User: What is the target?

Reply: It is a bacterial cyclopentanol dehydrogenase, possibly just one domain of the enzyme, and the binder is a nanobody. The structures and all effects on binding come from a prediction model, so they are presumably reasonable guesses, not measurements.

User: These are the starting sequences, each numbered sequentially, with no antibody numbering scheme.

Target: MLGGAIVNISSIAGLVGHKLSNETYAASKGAVTLLTKSVAVRYAQDQVRCNSIHPCTVDTPMMRELFQDPERQRERLGEVPLGRVATARDVANAALFLASDEASFITGVGLPVDGADGVLK

Nanobody: EVQLVESGGGLVQAGGSLRLSCAASGSDAPILVMGWYRQAPGKQRVVVASILDTGRAAYSNSVKGRFTISRDNAKNTVYLQMNSLKPEDTAVYYCWLLDEDLGFYWGQGTQVTVSS

Predicted starting complex, target first:
């Protein structure tokens, strides 16, 4: 019995992000959600878990350039009830949890790491 | 360009040990997570172990208690000490990293073969 964990992050493919428009980003988030559930069901017999992480705005070089404009900063911060954007460390901590044995019965979920941003919709 | 170079793979008898190393170079952002995943023939790539820059580590159930991940932040190098190896551990082992800008990179892999 092999076992294992797969953790998908829609924004972690940095090579995709440097070339793509907003429509492509939205489509790839949706594809990751469905793929995650399909893989989780298909490979459960092998004891392979598959989950995805769905962050809100993450503090990256691209976003730091955008945030030099105070209006854009206020706009993005206003979207997140916890009052800040996510960091790479927020994403990394979630990924480590989902990959660990502490998540042994968690598979097929899309985990928001979004400070409750998605709840307001 | 970020590069990851793995070493330490090879052929070992069941019950034996190997130590993998992976050195990262060329990263402009601080490296947040380093880790290993493996892929056996015909199987999905799965996470084996990962470690934060703080030293916090996570392991899959299949290797917990037998494998130990560690890192040297000054050298941007991650290690995987593999003890009590089983034929089921036979796979290509890939080093990977995640930096503070969410850059994700992986190496070419190193073969580990465990004979019965």
């Amino acid at each position: 019995m092999l076992g294992g964990a797969i953790v998908n992050i829609s924004s972690i493919a940095g090579l995709v992000g440097h070339k793509l428009s907003n429509e492509t980003y939205a489509a790839s988030k949706g594809a990751v959600t469905l793929l995650t559930k399909s893989v989780a069901v298909r490979y459960a017999q092998d004891q392979v878990r598959c989950n995805s992480i769905h962050p809100c705005t993450v503090d990256t070089p691209m976003m730091r350039e955008l945030f030099q404009d105070p209006e854009r900063q206020r706009e993005r911060l206003g979207e997140v009830p916890l009052g800040r954007v996510a960091t790479a460390r927020d994403v990394a901590n979630a990924a480590l949890f989902l990959a660990s044995d502490e998540a042994s019965f968690i598979t097929g979920v899309g985990l928001p790491v979004d400070g409750a941003d998605g709840v307001l919709k | 360009e970020v590069q990851l170079v793995e070493s330490g793979g090879g052929l070992v008898q069941a019950g034996g040990s190997l130590r993998l190393s992976c050195a990262a170079s060329g990263s402009d952002a601080p490296i947040l997570v380093m880790g290993w995943y493996r892929q056996a023939p015909g199987k999905q790539r799965v996470v084996v172990a990962s470690i934060l820059d703080t030293g916090r580590a996570a392991y899959s159930n299949s290797v917990k208690g037998r494998f130990t991940i560690s890192r040297d932040n000054a050298k941007n190098t991650v290690y995987l000490q593999m003890n009590s190896l089983k034929p089921e551990d036979t796979a290509v082992y890939y080093c990977w990293l995640l930096d503070e800008d969410l850059g994700f990179y992986w190496g070419q892999g190193t073969q580990v073969t465990v004979s019965s």

Where is the site?

Reply: It centers on the target helix from Ala88 to Ala99, which the nanobody's CDRs cover. The framework lies along the target's N-terminal strand, pairing backbones with Ala5, while CDR3 reaches target Val58, Pro61 and Arg64.

User: What does Asp53Gln+Glu100Lys do to the nanobody?

Reply: The pair is predicted to be severely damaging. CDR2 Asp53 starts with a salt bridge to target Arg89, and CDR3 Glu100 grazes target Asp59, Ala88 and Arg89. Afterward, the model cannot place the nanobody reliably. Losing two negative charges and adding a positive one near Arg89 may be responsible, but the substitutions cannot be judged separately.

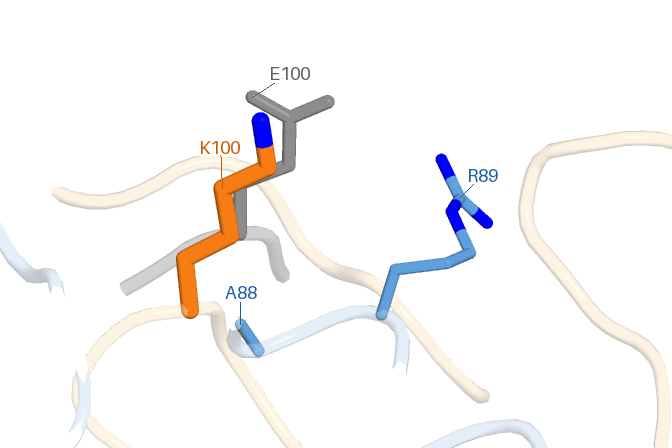
Glu100Lys near target Ala88 and Arg89, with the old side chain gray, the new one orange and target residues blue. Only one of the repeated predictions is pictured each time, with dashes for its possible hydrogen bonds; the text goes by what most predictions agree on, which may be fewer bonds.

User: And Arg56Ile, in CDR2?

Reply: That variant is far less likely to bind than the starting design, by the model. Arg56 only brushes target Asn93 and Leu96, yet with isoleucine no dependable arrangement of the complex emerges. Such light contacts do not explain so large an effect.

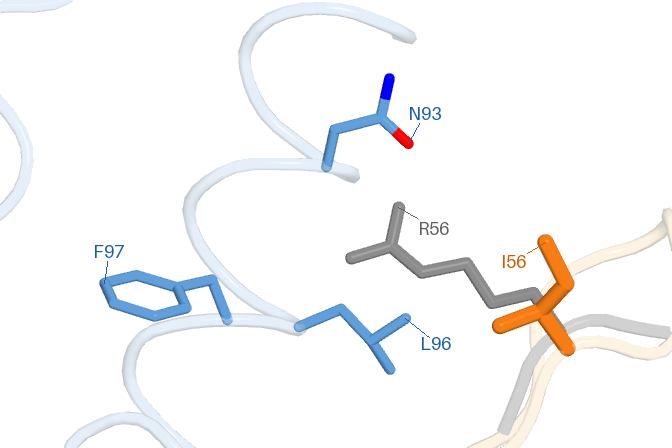
Arg56Ile beside target Asn93, Leu96 and Phe97.

User: What about Ser50Phe, also in CDR2?

Reply: It is predicted to stabilize the complex, and becomes the current lead. Serine hardly reaches target Leu96, whereas phenylalanine rests against target Ala99. Nanobody Val46 also gains contact with target Ile6, though Tyr59 loses its backbone hydrogen bond to target Asp101. The ring probably fills space over a nonpolar patch that serine leaves uncovered.

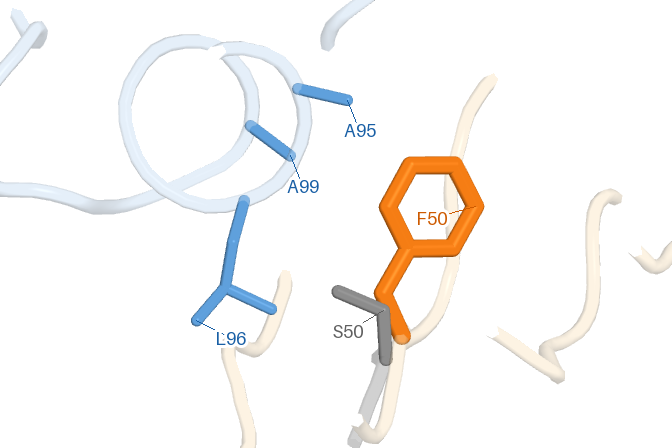
Ser50Phe with target Ala95, Leu96 and Ala99.

User: How does Glu100Asp compare with the current lead?

Reply: It is predicted to be neutral and is not kept. Both acids merely skim target Asp59 and Ala88, so side-chain length seems to matter little here when the charge is preserved.

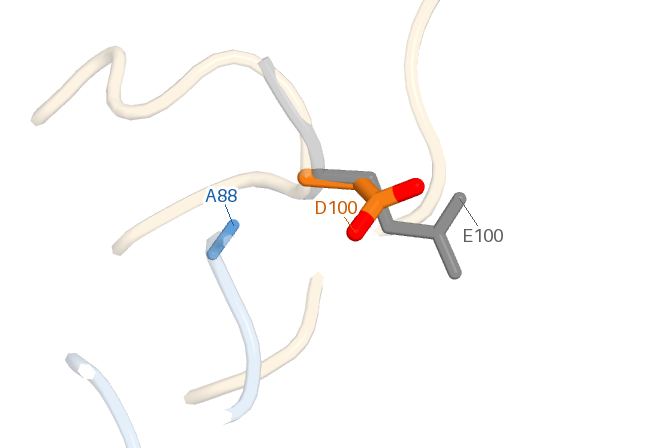
Glu100Asp next to target Ala88.

User: What happens with Arg56Gly?

Reply: This substitution is computed to be unfavorable. In the current lead, Arg56 lies against target Leu96, which glycine scarcely reaches. In CDR3, Glu100 gains contact with target Ala88, while Asp101 loses target Pro61. Since hydrophobic isoleucine also fares poorly, arginine may offer more than nonpolar contact, perhaps its reach or charge.

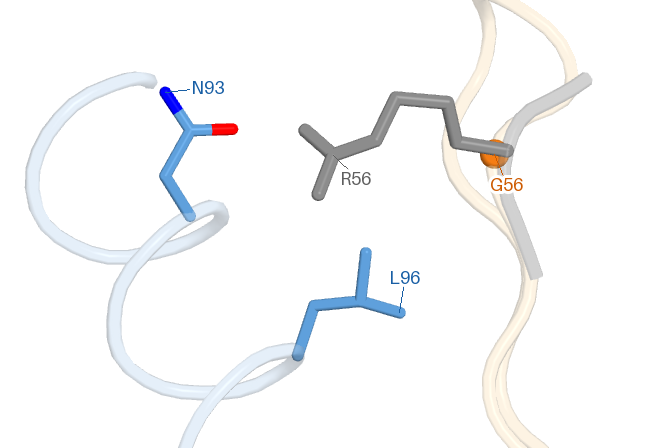
Arg56Gly near target Asn93 and Leu96.

User: And Ala57Thr+Tyr59Leu?

Reply: Together they are predicted to be advantageous, and both enter the current lead. Position 57 grazes target Leu96 before and after. Tyr59 brushes target Ala99 and Asp101, and leucine only the latter. The gains lie elsewhere: nanobody Phe50 meets target Ala95, Ala58 meets Ala99, and Phe104 meets Ile9. This suggests an indirect improvement in fit, which neither substitution can claim alone.

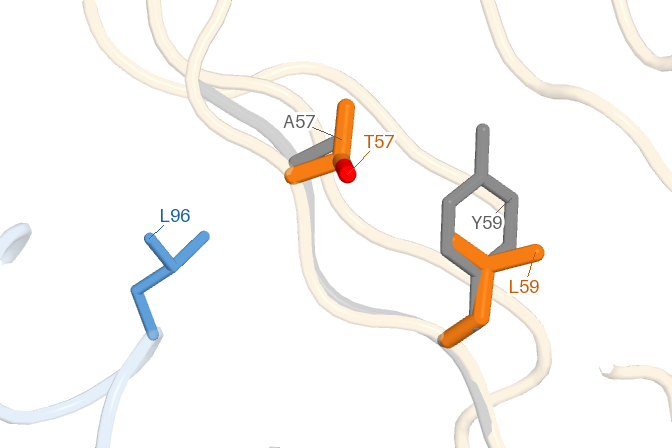
Ala57Thr+Tyr59Leu with target Leu96.

User: What does Phe50Ser do in this background?

Reply: It is predicted to be strongly deleterious. Phenylalanine covers target Ala95, Leu96 and Ala99, while serine keeps just a faint contact with Leu96. Nanobody Leu32 and Val46 lose target Ala92 and Ile6, and the salt bridge from Lys43 to target Asp46 disappears, although Lys64 gains packing against target Asp101. Bulk at position 50 appears to support the wider interface.

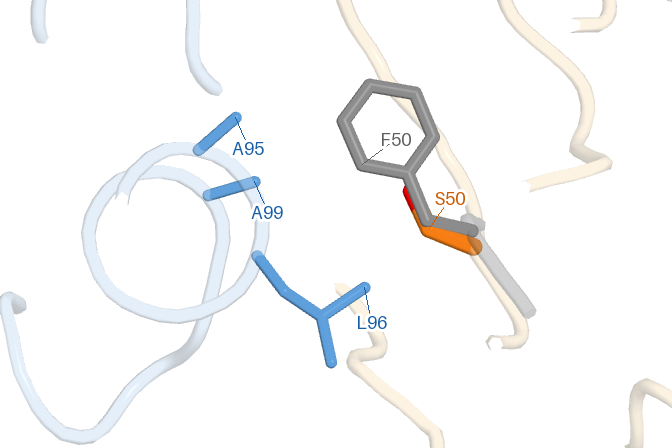
Phe50Ser facing target Ala95, Leu96 and Ala99.

User: What about Asp101Ser, in the nanobody's CDR3?

Reply: The model predicts that it is tolerated, with no clear gain, so aspartate stays. Aspartate contacts target Pro61 and forms a salt bridge with Arg64, whereas serine only skims Thr60 and Pro61. Meanwhile, nanobody Leu52 picks up target Ala92. The salt bridge seems dispensable, as exposed ion pairs often are.

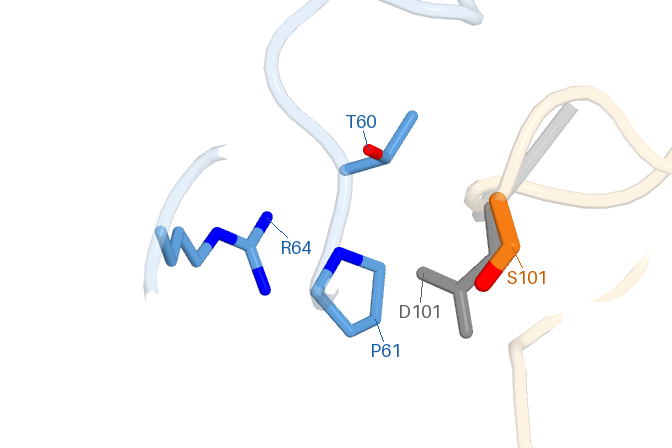
Asp101Ser near target Thr60, Pro61 and Arg64.

User: And Phe50Leu?

Reply: It is computed to be neutral, and phenylalanine remains. Of the ring's partners, target Ala95, Leu96 and Ala99, leucine retains only Leu96. Nanobody Val33 now also contacts Leu96, while Ser62 loses target Leu2. A sizable hydrophobic side chain apparently suffices without being aromatic.

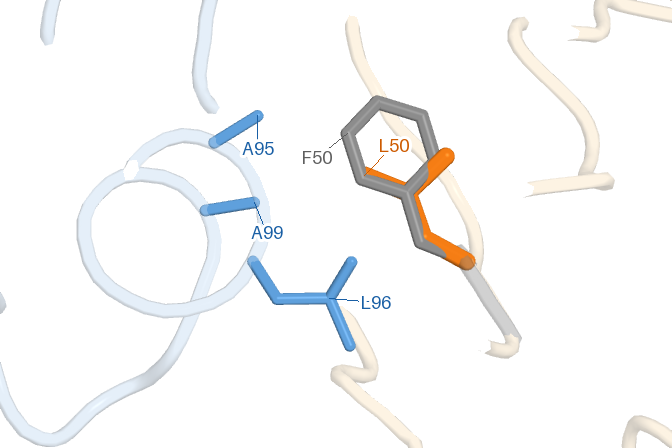
Phe50Leu with target Ala95, Leu96 and Ala99.

User: How does Val33Leu, in CDR1, fare?

Reply: The variant is more likely to bind, by the model, and takes over as the current lead. Both side chains sit against target Ala92. Nanobody Leu98 gains target Val91, while Lys43 loses its salt bridge to target Asp46. The extra carbon may tighten nonpolar packing along the helix, though position 33 itself gains no partner.

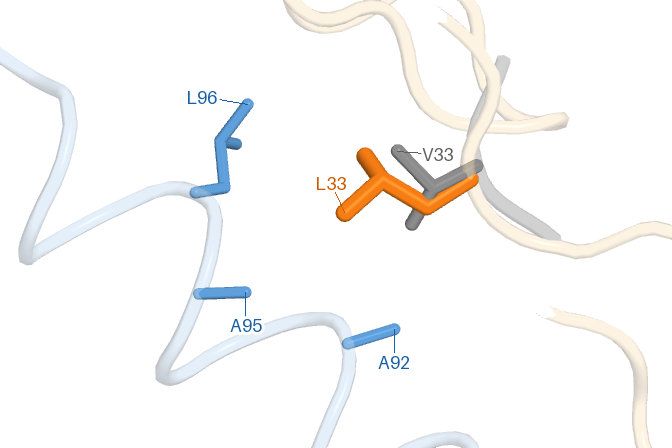
Val33Leu beside target Ala92, Ala95 and Leu96.

User: What does Ala58Lys do in CDR2?

Reply: It is predicted to destabilize the complex. Alanine nestles against target Leu96, Ala99 and Ser100. Lysine keeps Leu96 and Ser100 and adds a salt bridge to target Glu102, but gives up Ala99. A long, charged side chain probably suits this close-fitting spot poorly, despite the new ion pair.

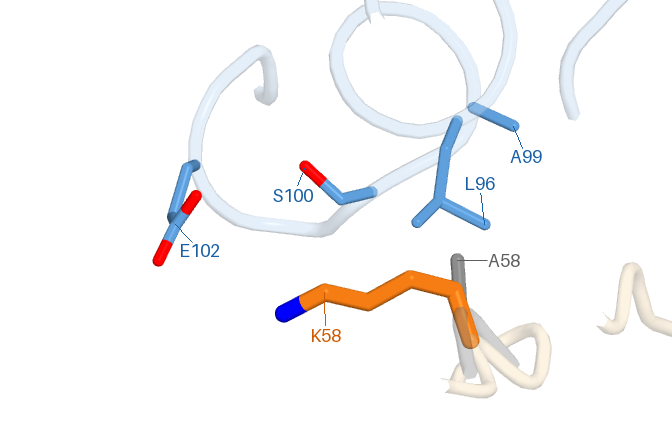
Ala58Lys among target Leu96, Ala99, Ser100 and Glu102.

User: And Leu98Val, in CDR3?

Reply: It is predicted to be tolerated, but is not adopted. Leucine reaches target Val91 and Ala92, while the shorter valine has no persistent partner. Framework Ser62 and Glu88 also lose target Leu2. The contacts do not show why these losses cost so little.

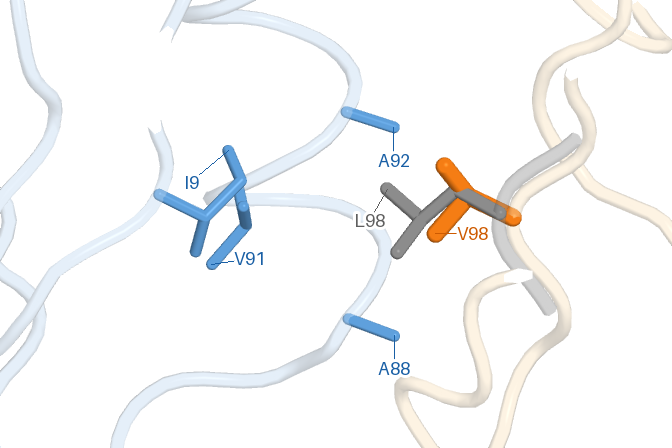
Leu98Val near target Ile9, Ala88, Val91 and Ala92.

User: What about Phe50Tyr?

Reply: The predicted effect is neutral, leaving the current lead unchanged. Tyrosine covers the same target Ala95, Leu96 and Ala99, and nanobody Lys43 regains its salt bridge to target Asp46. There seems to be room for the hydroxyl, but no clear reward for it.

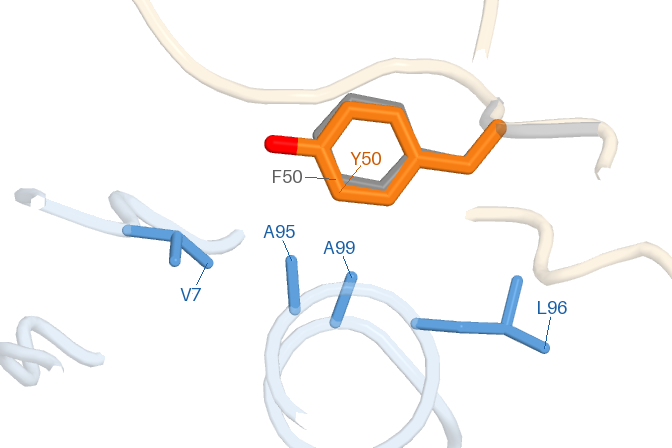
Phe50Tyr with target Val7, Ala95, Leu96 and Ala99.

User: What does Asp101Ser do now that Leu33 is present?

Reply: It is again computed to be neutral. In this lead, nanobody Asp101 contacts target Pro61 without the Arg64 salt bridge, and serine makes the same contact, so the charge appears unnecessary.

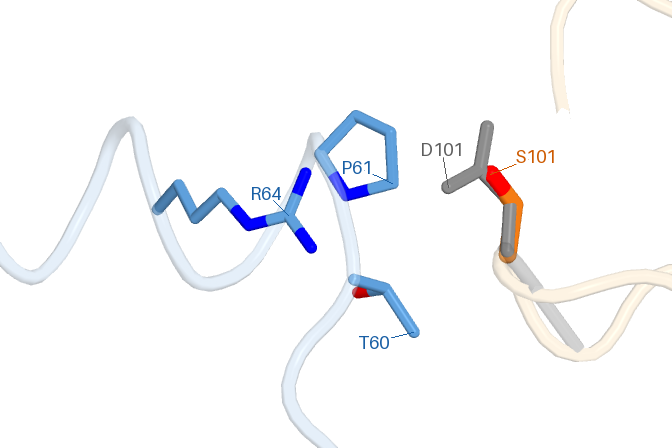
Asp101Ser beside target Thr60, Pro61 and Arg64.

User: And Asp101Tyr?

Reply: This variant is about as likely to bind as the current lead, by the model, and aspartate is retained. Tyrosine also rests on target Pro61. Aromatic rings often stack well against proline, but here the added surface brings no evident benefit.

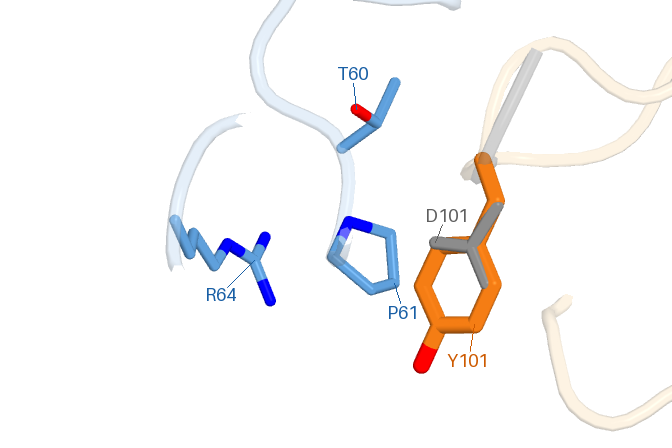
Asp101Tyr near target Thr60, Pro61 and Arg64.

User: What happens in a round with Phe50Ser+Asp101Trp?

Reply: The combination is predicted to be deleterious. Tryptophan keeps aspartate's contact with target Pro61, but serine only grazes Leu96 and Ala99, where the ring covered both and Ala95. Nanobody Leu33 gains target Leu96, while Asn61 loses its hydrogen bond to target Asp101, and Ser62 and Glu88 lose target Leu2. Serine is the likelier cause, given its earlier result alone, but tryptophan's own effect is unknown.

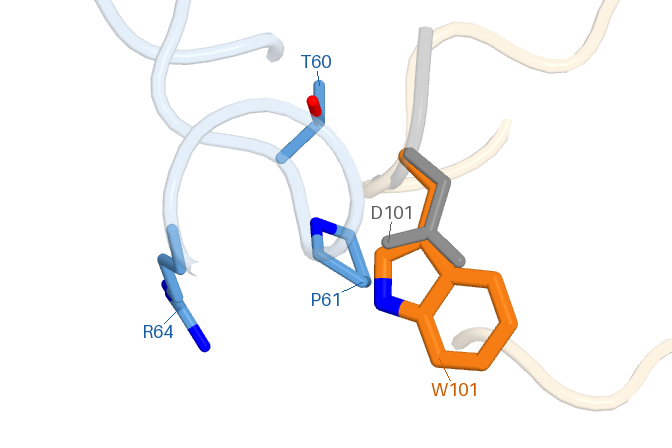
Asp101Trp with target Thr60, Pro61 and Arg64.

User: Which design is best overall?

Reply: The one carrying Val33Leu+Ser50Phe+Ala57Thr+Tyr59Leu is far more likely to bind than the start, by the model, although confidence in its interface is only moderate.

Its sequence is: EVQLVESGGGLVQAGGSLRLSCAASGSDAPILLMGWYRQAPGKQRVVVAFILDTGRTALSNSVKGRFTISRDNAKNTVYLQMNSLKPEDTAVYYCWLLDEDLGFYWGQGTQVTVSS

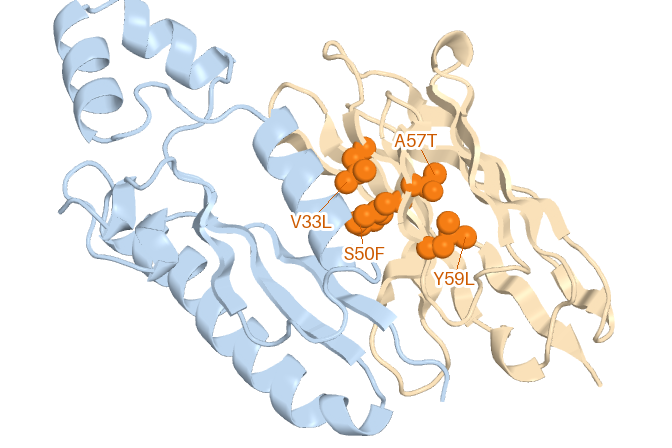
The whole final complex, with the target pale blue, the nanobody pale orange and side chains that differ from the start as orange spheres.

User: What does this target want from a binder?

Reply: The predictions favor nonpolar coverage of its helix. Nanobody position 50 needs a bulky side chain over target Ala95, Leu96 and Ala99, with phenylalanine, tyrosine and leucine all serving. Leucine is preferred to valine at 33, against target Ala92, and alanine to lysine at 58. Arg56 is best kept beside target Leu96, and Thr57 with Leu59 is favored as a pair.

Nanobody Leu32, Leu52 and Leu102 also cover the helix, while Gln44, Val46 and Val47 hold the target's N-terminal strand, though none is varied here. Position 101 accepts aspartate, serine or tyrosine, 100 either acid, and 98 leucine or valine.

The predictions argue against serine at 50, isoleucine or glycine at 56, lysine at 58, and replacing both Asp53 and Glu100 with glutamine and lysine near target Arg89. An added salt bridge is no guarantee of a better predicted fit.